The target is prephenate dehydratase from Clostridia.

Target sequence: MKGIAYLGPRGTYSHEAATIWGQRAGQDSFLACPDLPGVLAAVLQGQAAAAILPVENSIEGAVNLTLDLVLENPELQVIGEVVLPVHHCLISRAGDLATIREVWSHPQALAQCRHYLAQNLPGVITRPATSTAAAADQARQQPYLAAIASNFAAEVYQLPVLAAGIEDYPDNKTRFWVLGRENLHLPGPYKTSLVVAAVANRPGSLYAILKDFAAAGINLTRIESRPTKQELGEYLFFIDCEGRATEPPLREVLVGLKAKTSLLSILGSYARDGGGTSGQ

Starting minibinder, 89 residues: MSLLELIREMDISLILRGRLDREERELTFWKRDGSRIVVVVDDDGAALVELFDEYNDVVRSDKIKVTMSEVWYALIEVFDIVQELRERQ

Predicted starting complex, target first:
């Protein structure tokens, strides 16, 4: 069975998301890729059955490259999602905090733990790493280094967790799309992700799109605007809504919207992950 | 002060994109300068409205009372205002 491609290295949040999807899909083979285009290419070239791509983060917003890749490759569908809380741990072979000489992590993770570091490791040298997983690998090799990384990274690199939940803002999470050629038909309530562009890009255009969903009683769970790269002032709207694109009432709404939009792309209908249970 | 008025004070002319997540009860506007406006509404209708700079530090924080309908309205109105500003450029 072909496996699940993810953005490497081992121990990243993408790796963790891939393992979660693998449990749901009954797949236990994983392929680490060096970049996002490579993750998608693994599925296109038949090296993997599914690709795990980060699509948004609660602090940074949309991952624009993922959105571009999805739009450029309509033969692939969004067949699932994984929503992963981002929780940072201090991980090290050191016996206690007093013996730690340097703390390594991705610059964003270091910034997100600034208050913890000031209070518990005052004066410690911080060093940037290319990823939290890379920092974990360094801490494995050098006994007096600590890394800021996930609990999953600690397990992958077999490092003790000295402190968990050290992030300054605990509600951060990353949403991943699962892309593939074939839907698994998993149980549960479904959602549909789609992209629209209005025929007229002017005041009132977003309301006109939303009105059709509201009139049909379809719950929208997410809307994100994104300017197009081709012309300043043109927008795409990424919309998540409840239901399957092939079933009423959503099917009829989408037919009507196609006549009212200059672009309508149905990215996929898939079983929703966790029903909005963040940070459990 | 209304939610829209508060967001206008945070320089909406730079808003590049917006996102409303109903399950998280969160409205976010990302600005061209790397800053963002985040509105989080609790179940009681208290909203924390924060302006984050490009380094993810909070530079302004306000609390107001809102309904989710007002949050949806703010998304729509901010988008309309941004569209008008861009048409004049």
């Amino acid at each position: 069975m072909k496996g699940i491609a993810y953005l490497g290295p081992r121990g990243t949040y993408s790796h963790e998301a891939a393992t979660i999807w693998g449990q749901r899909a009954g797949q236990d083979s994983f392929l680490a890729c060096p970049d996002l285009p490579g993750v998608l290419a693994a599925v296109l070239q038949g090296q993997a059955a599914a690709a795990i791509l980060p699509v948004e983060n609660s602090i940074e917003g949309a991952v624009n490259l993922t959105l571009d890749l999805v739009l450029e490759n309509p033969e692939l569908q969004v067949i699932g999602e994984v929503v992963l809380p981002v929780h940072h741990c201090l991980i090290s072979r050191a016996g206690d905090l007093a013996t730690i000489r340097e703390v390594w992590s991705h610059p964003q993770a270091l910034a997100q733990c600034r208050h913890y570091l000031a209070q518990n490791l005052p004066g410690v040298i911080t060093r940037p790493a290319t990823s939290t997983a890379a920092a974990a690998d360094q801490a494995r090799q050098q006994p007096y280094l600590a890394a800021i990384a996930s609990n999953f990274a600690a397990e992958v690199y077999q490092l003790p967790v000295l402190a968990a939940g050290i992030e300054d803002y605990p509600d951060n999470k990353t949403r991943f799309w699962v892309l593939g050629r074939e839907n698994l038909h998993l149980p549960g309530p479904y959602k549909t992700s789609l992209v629209v562009a209005a025929v007229a890009n002017r005041p009132g255009s977003l309301y006109a799109i939303l009105k059709d969903f509201a009139a049909a009683g379809i719950n929208l769970t997410r809307i994100e605007s994104r300017p197009t790269k081709q012309e300043l002032g043109e927008y795409l709207f990424f919309i998540d809504c409840e239901g399957r694109a092939t079933e009423p009432p959503l099917r009829e709404v989408l037919v009507g919207l196609k006549a009212k939009t200059s672009l309508l792309s149905i990215l996929g209908s898939y079983a929703r992950d966790g029903g909005g249970t963040s940070g459990q | 002060m209304s939610l829209l008025e508060l967001i206008r004070e945070m320089d909406i002319s730079l808003i590049l994109r917006g996102r409303l997540d109903r399950e998280e009860r969160e409205l976010t506007f990302w600005k061209r300068d790397g800053s963002r406006i985040v509105v989080v509404v609790d179940d009681d209708g208290a909203a924390l409205v924060e302006l984050f700079d490009e380094y993810n530090d909070v530079v302004r924080s306000d609390k107001i009372k809102v309904t989710m309908s007002e949050v949806w309205y703010a998304l729509i109105e901010v988008f309309d205002i941004v569209q008008e500003l861009r048409e004049r450029q």

All structures and binding outcomes here are computed predictions, with no measured affinity behind them.

Step 1 makes the substitution E23H in the binder and leaves predicted binding about unchanged. This loop glutamate forms a salt bridge with target R272, whereas histidine hydrogen-bonds to that arginine and rests against it and target T221. The exchange appears roughly even, so the starting design remains the baseline, the best design so far.

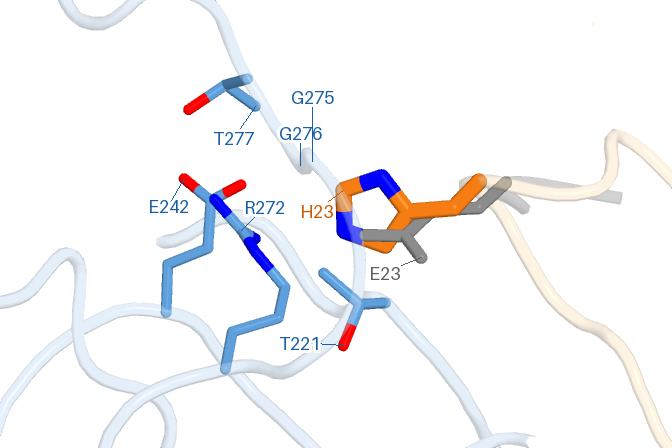
E23H is shown near target T221 and R272, with the old side chain gray, the new one orange and target residues blue. The close-ups each come from a single predicted structure, whose polar contacts are dashed; a bond that most other predictions lack is treated as absent in the text.

Step 2 pairs R19N with R86M and ranks level with the baseline. On the binder's first strand, R19 makes a salt bridge with target E56 but lies close to the positive target R222. Asparagine hydrogen-bonds to E56 and still touches target E224, so it may shed an attraction and a repulsion together. In the binder's second helix, R86 only grazes the target and methionine finds no lasting contact. Neither substitution is kept.

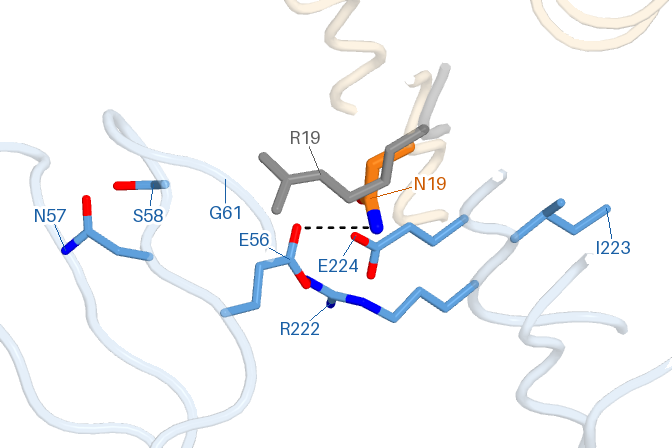
R19N is shown with target E56, R222 and E224.

Step 3, W30N with W72H, is a predicted loss. In the baseline, second-strand W30 lies against target E60 and G61, while W72 in the second helix meets target L210 and I223. The variant cannot be placed reliably on the target. Smaller, more polar side chains plausibly cover these surfaces less well, but their separate effects are unknown.

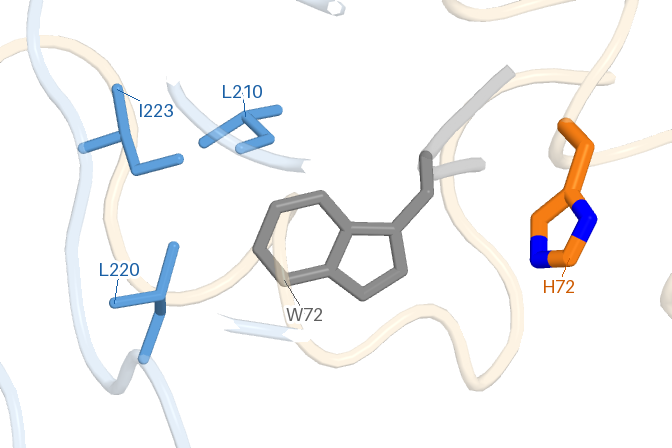
W72H is shown near target L210, L220 and I223, with the variant laid onto the earlier design's pose.

In step 4, F79L alone sharply reduces predicted binding. The phenylalanine projects from the second helix toward target L206, Y235 and F237. Lost aromatic packing is a possible cause, but the leucine variant has no trustworthy bound model in which to check it.

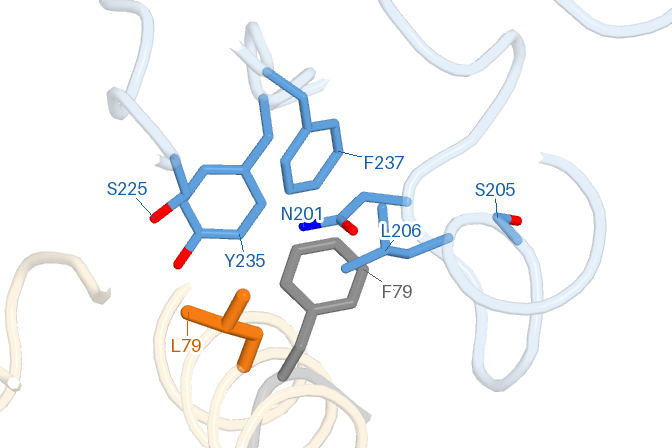
F79L is shown among target L206, Y235 and F237.

Step 5 combines I76V with F79N and ranks lower. Binder I76 normally sits against target Y207 and L210, one helical turn from binder F79. Valine shortens one side chain and asparagine makes the other polar. With the binding geometry uncertain, neither can be singled out.

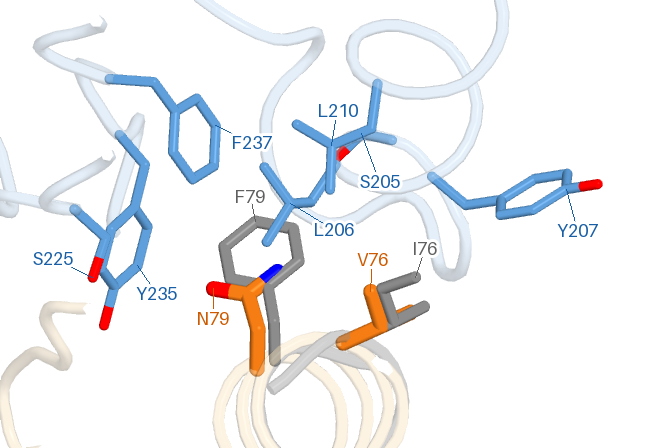
F79N and I76V are shown with target L206, Y207, L210, Y235 and F237.

Step 6 introduces R36L and F79D, with little change in predicted binding. On the third strand, leucine gives up the contact R36 makes with target I59. Aspartate at 79 still touches target L206 and F237, binder V82 takes up contact with target Y235, and binder Q83 loses its hydrogen bond to target N201. An aromatic ring at 79 is therefore not indispensable, though the contacts do not explain why aspartate is tolerated here when leucine is not. The baseline stays.

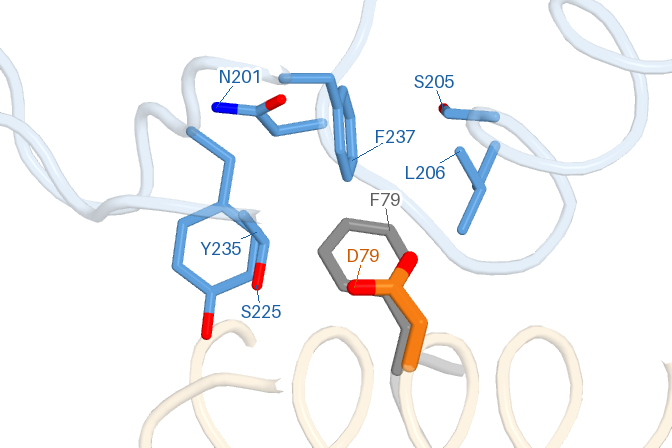
F79D is shown beside target L206, Y235 and F237.

G18V and Q83D, in step 7, also rank about the same as the baseline. Binder position 18 hydrogen-bonds to target S225 through its backbone, which valine does too. The shorter aspartate at 83 loses the hydrogen bond to target N201 and the packing against target P203. Binder L16 also loses its backbone bond to target Y235, and binder D80 its packing on P203. These losses carry no evident net cost, but the pair is not adopted.

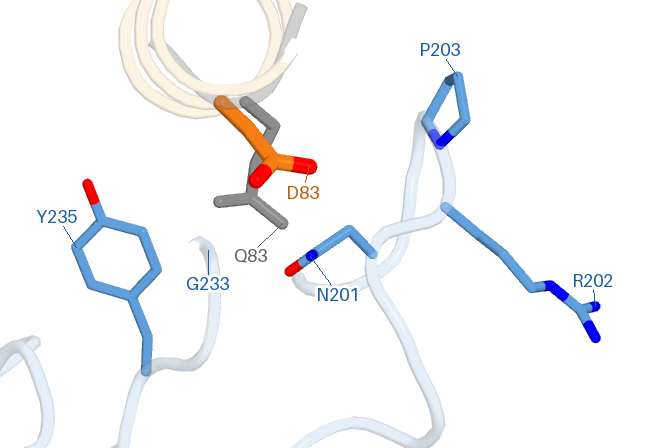
Q83D is shown near target N201, P203 and Y235.

Predicted binding is reduced in step 8 by D80V and Q83H. Both original helix residues lean on target P203, with D80 hydrogen-bonding to the backbone of target G204 and Q83 to target N201. Valine cannot make a side-chain hydrogen bond, which may matter, but there is no dependable model of this complex and histidine could share the blame.

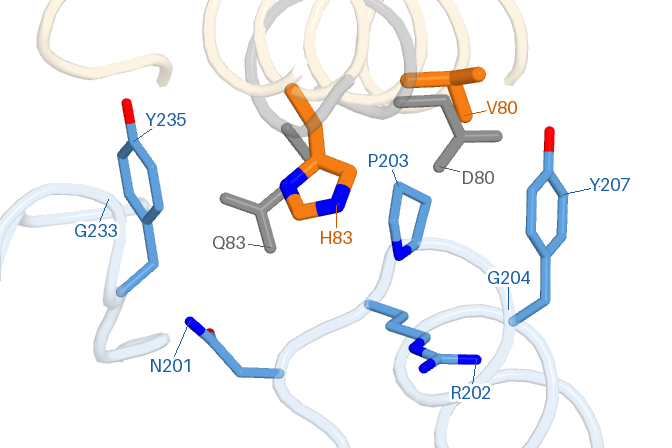
Q83H and D80V are shown with target N201, P203 and G204.

Step 9, R22L, is a predicted gain. This loop position keeps its backbone pairing and packing with target T221. Where arginine hydrogen-bonds to the backbone of target L220, leucine packs against that residue, and binder R19 adds packing on target E56. A nonpolar side chain seems the better match for the target's leucine. R22L joins the baseline.

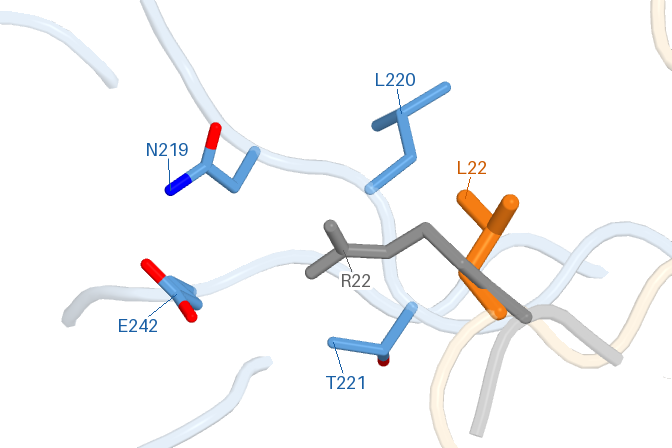
R22L is shown next to target L220 and T221.

With R17S and L75F, step 10 ranks higher. Serine on the first strand gives up arginine's salt bridge to target E224 and its hydrogen bond to the backbone of target E60. In the second helix, L75 only brushes target L206 and I223 in the baseline, while phenylalanine packs against both and reaches target F237, as binder F79 loses contact with L206. Better filling of this hydrophobic patch is a likely explanation, although neither substitution is tested alone. Both are carried forward.

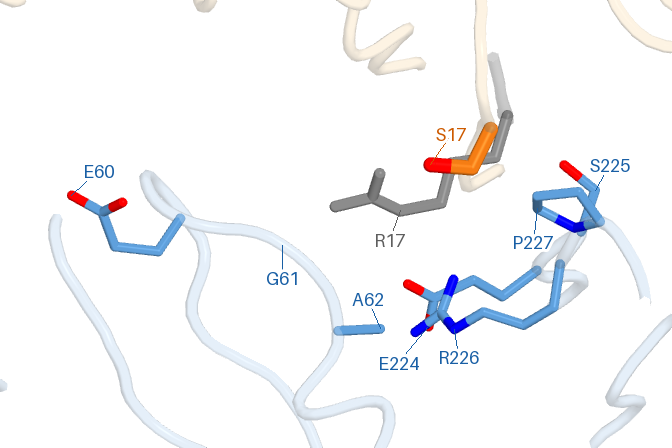
R17S is shown with target E60, E224, S225 and P227.

Step 11 tries L20M with D80V and gives a large predicted loss. First-strand position 20 keeps its backbone bond to target I223. Valine at 80 still touches target P203 but lacks the hydrogen bond to target G204. Packing also lapses along the helix, as binder W72, F75 and I76 lose target L220, L206 and Y207 respectively. D80 may help seat the helix, though methionine could contribute to the disruption.

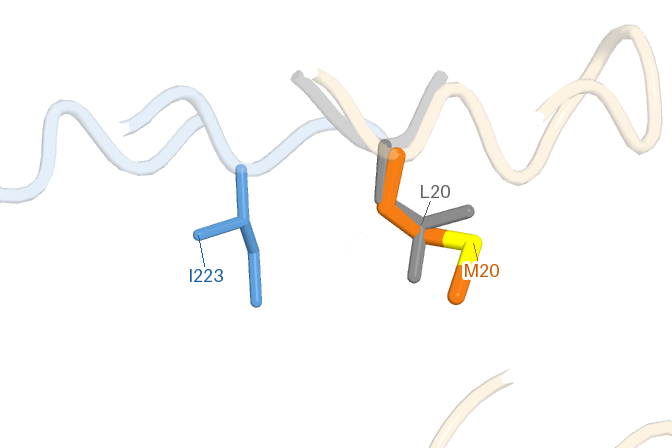
L20M is shown beside target I223.

Step 12, L20T plus R36K, ranks lower. Threonine preserves the backbone bond to target I223 and adds packing there, but binder L22 loses its contact with target L220. Lysine does not hold arginine's contact with target I59. Since that contact also disappears in step 6 without a net penalty, suspicion falls tentatively on position 20.

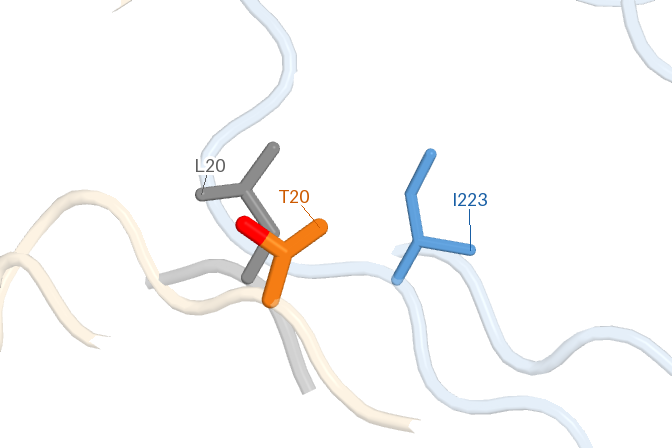
L20T is shown with target I223.

In step 13, R19Y and D80I greatly reduce predicted binding. Tyrosine replaces the salt bridge to target E56 with packing and hydrogen-bonds to target R222. Isoleucine touches target P203 and Y207 but cannot bond to target G204. Elsewhere, binder W30 gains contact with target S58, while binder F75 loses target L206. Every variant lacking D80 ranks lower, which suggests that extra packing cannot replace its hydrogen bond, although each carries a second substitution.

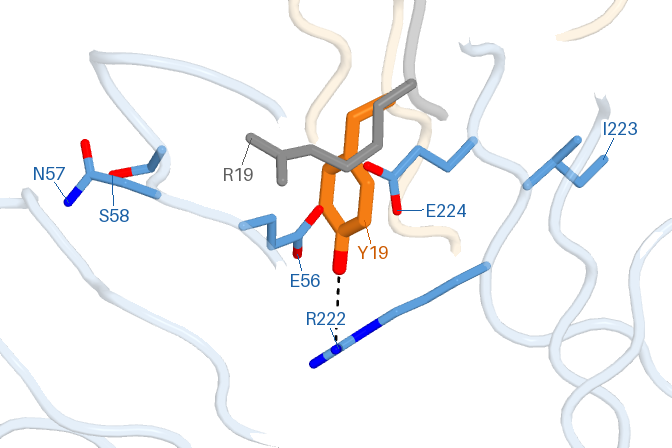
R19Y is shown among target E56, S58, R222 and E224.

Step 14 makes E24D and E87V, and predicted binding is improved. The shorter acid at loop position 24 keeps the salt bridge with target K173. Near the end of the second helix, E87 scarcely reaches target N201 and valine has no stable partner. These contacts do not account for the gain. Both substitutions enter the baseline.

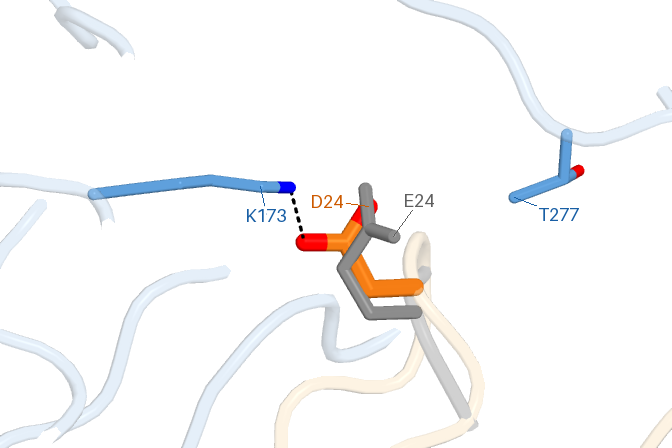
E24D is shown near target K173 and T277.

Step 15 applies E23H to this baseline, and the ranking hardly moves. Glutamate packs against target T221 and forms a salt bridge with target R272, while histidine now only skims T221. The salt bridge appears dispensable even without a replacement hydrogen bond. E23 stays.

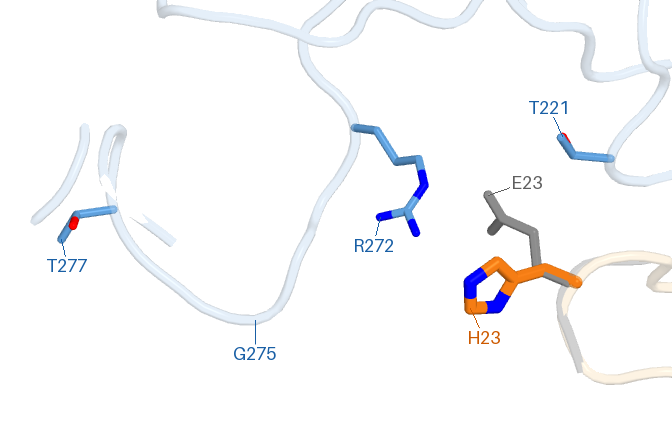
E23H is shown with target T221, R272 and G275.

R86I, in step 16, leaves predicted binding essentially unchanged. In this baseline the arginine lies against target G233 and hydrogen-bonds to target Y235. Isoleucine instead meets target L232, apparently a comparable trade, and is not kept.

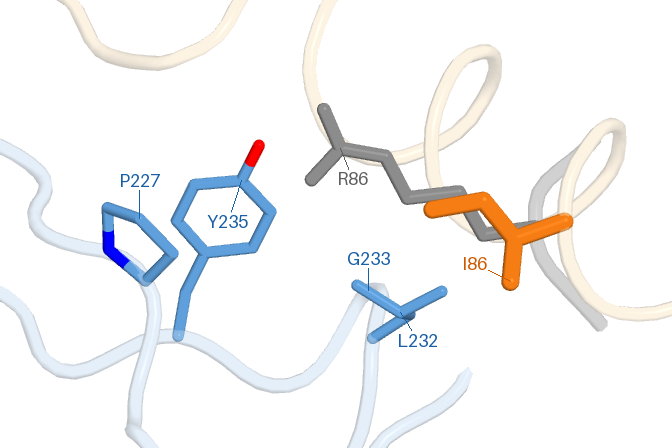
R86I is shown near target L232, G233 and Y235.

The best design is the baseline set in step 14, carrying R17S, R22L, E24D, L75F and E87V. It ranks far higher than the start, and its interface is predicted with confidence.

Final sequence: MSLLELIREMDISLILSGRLDLEDRELTFWKRDGSRIVVVVDDDGAALVELFDEYNDVVRSDKIKVTMSEVWYAFIEVFDIVQELRVRQ

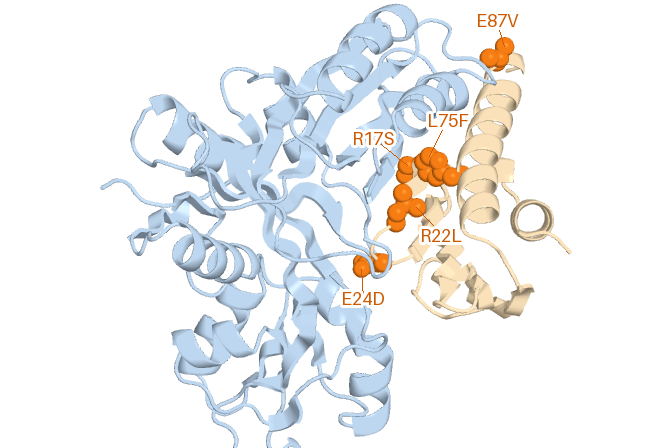
The whole final complex is shown with the target pale blue, the binder pale orange and side chains that differ from the start as orange spheres.

The predictions favor a binder that pairs a strand with the target and lays a helix across the neighboring hydrophobic patch. Binder positions 18, 20 and 22 make backbone bonds to target S225, I223 and T221. Leucine is preferred to arginine at 22, the only gain traced to a single substitution. Leucine is also the safer choice at 20, where pairs containing methionine or threonine rank lower.

On the helix, the favored design presents bulky nonpolar W72, F75 and I76 to target L206, Y207, L210, I223 and F237, with binder F79 against target Y235. Position 79 responds irregularly, so phenylalanine is the prudent choice and leucine one to avoid. Aspartate is favored at binder 80, where it bonds to the backbone of target G204. Variants that put valine or isoleucine there fare poorly, as does the one making binder W30 and W72 both smaller and more polar.

The surrounding polar contacts look more negotiable. The best design keeps an acid at 24 facing target K173, but variants without the salt bridges at binder 17, 19 or 23, or the hydrogen bonds at 83 or 86, can hold their rank. The predictions favor securing the strand pairing, the hydrophobic helix face and D80 first.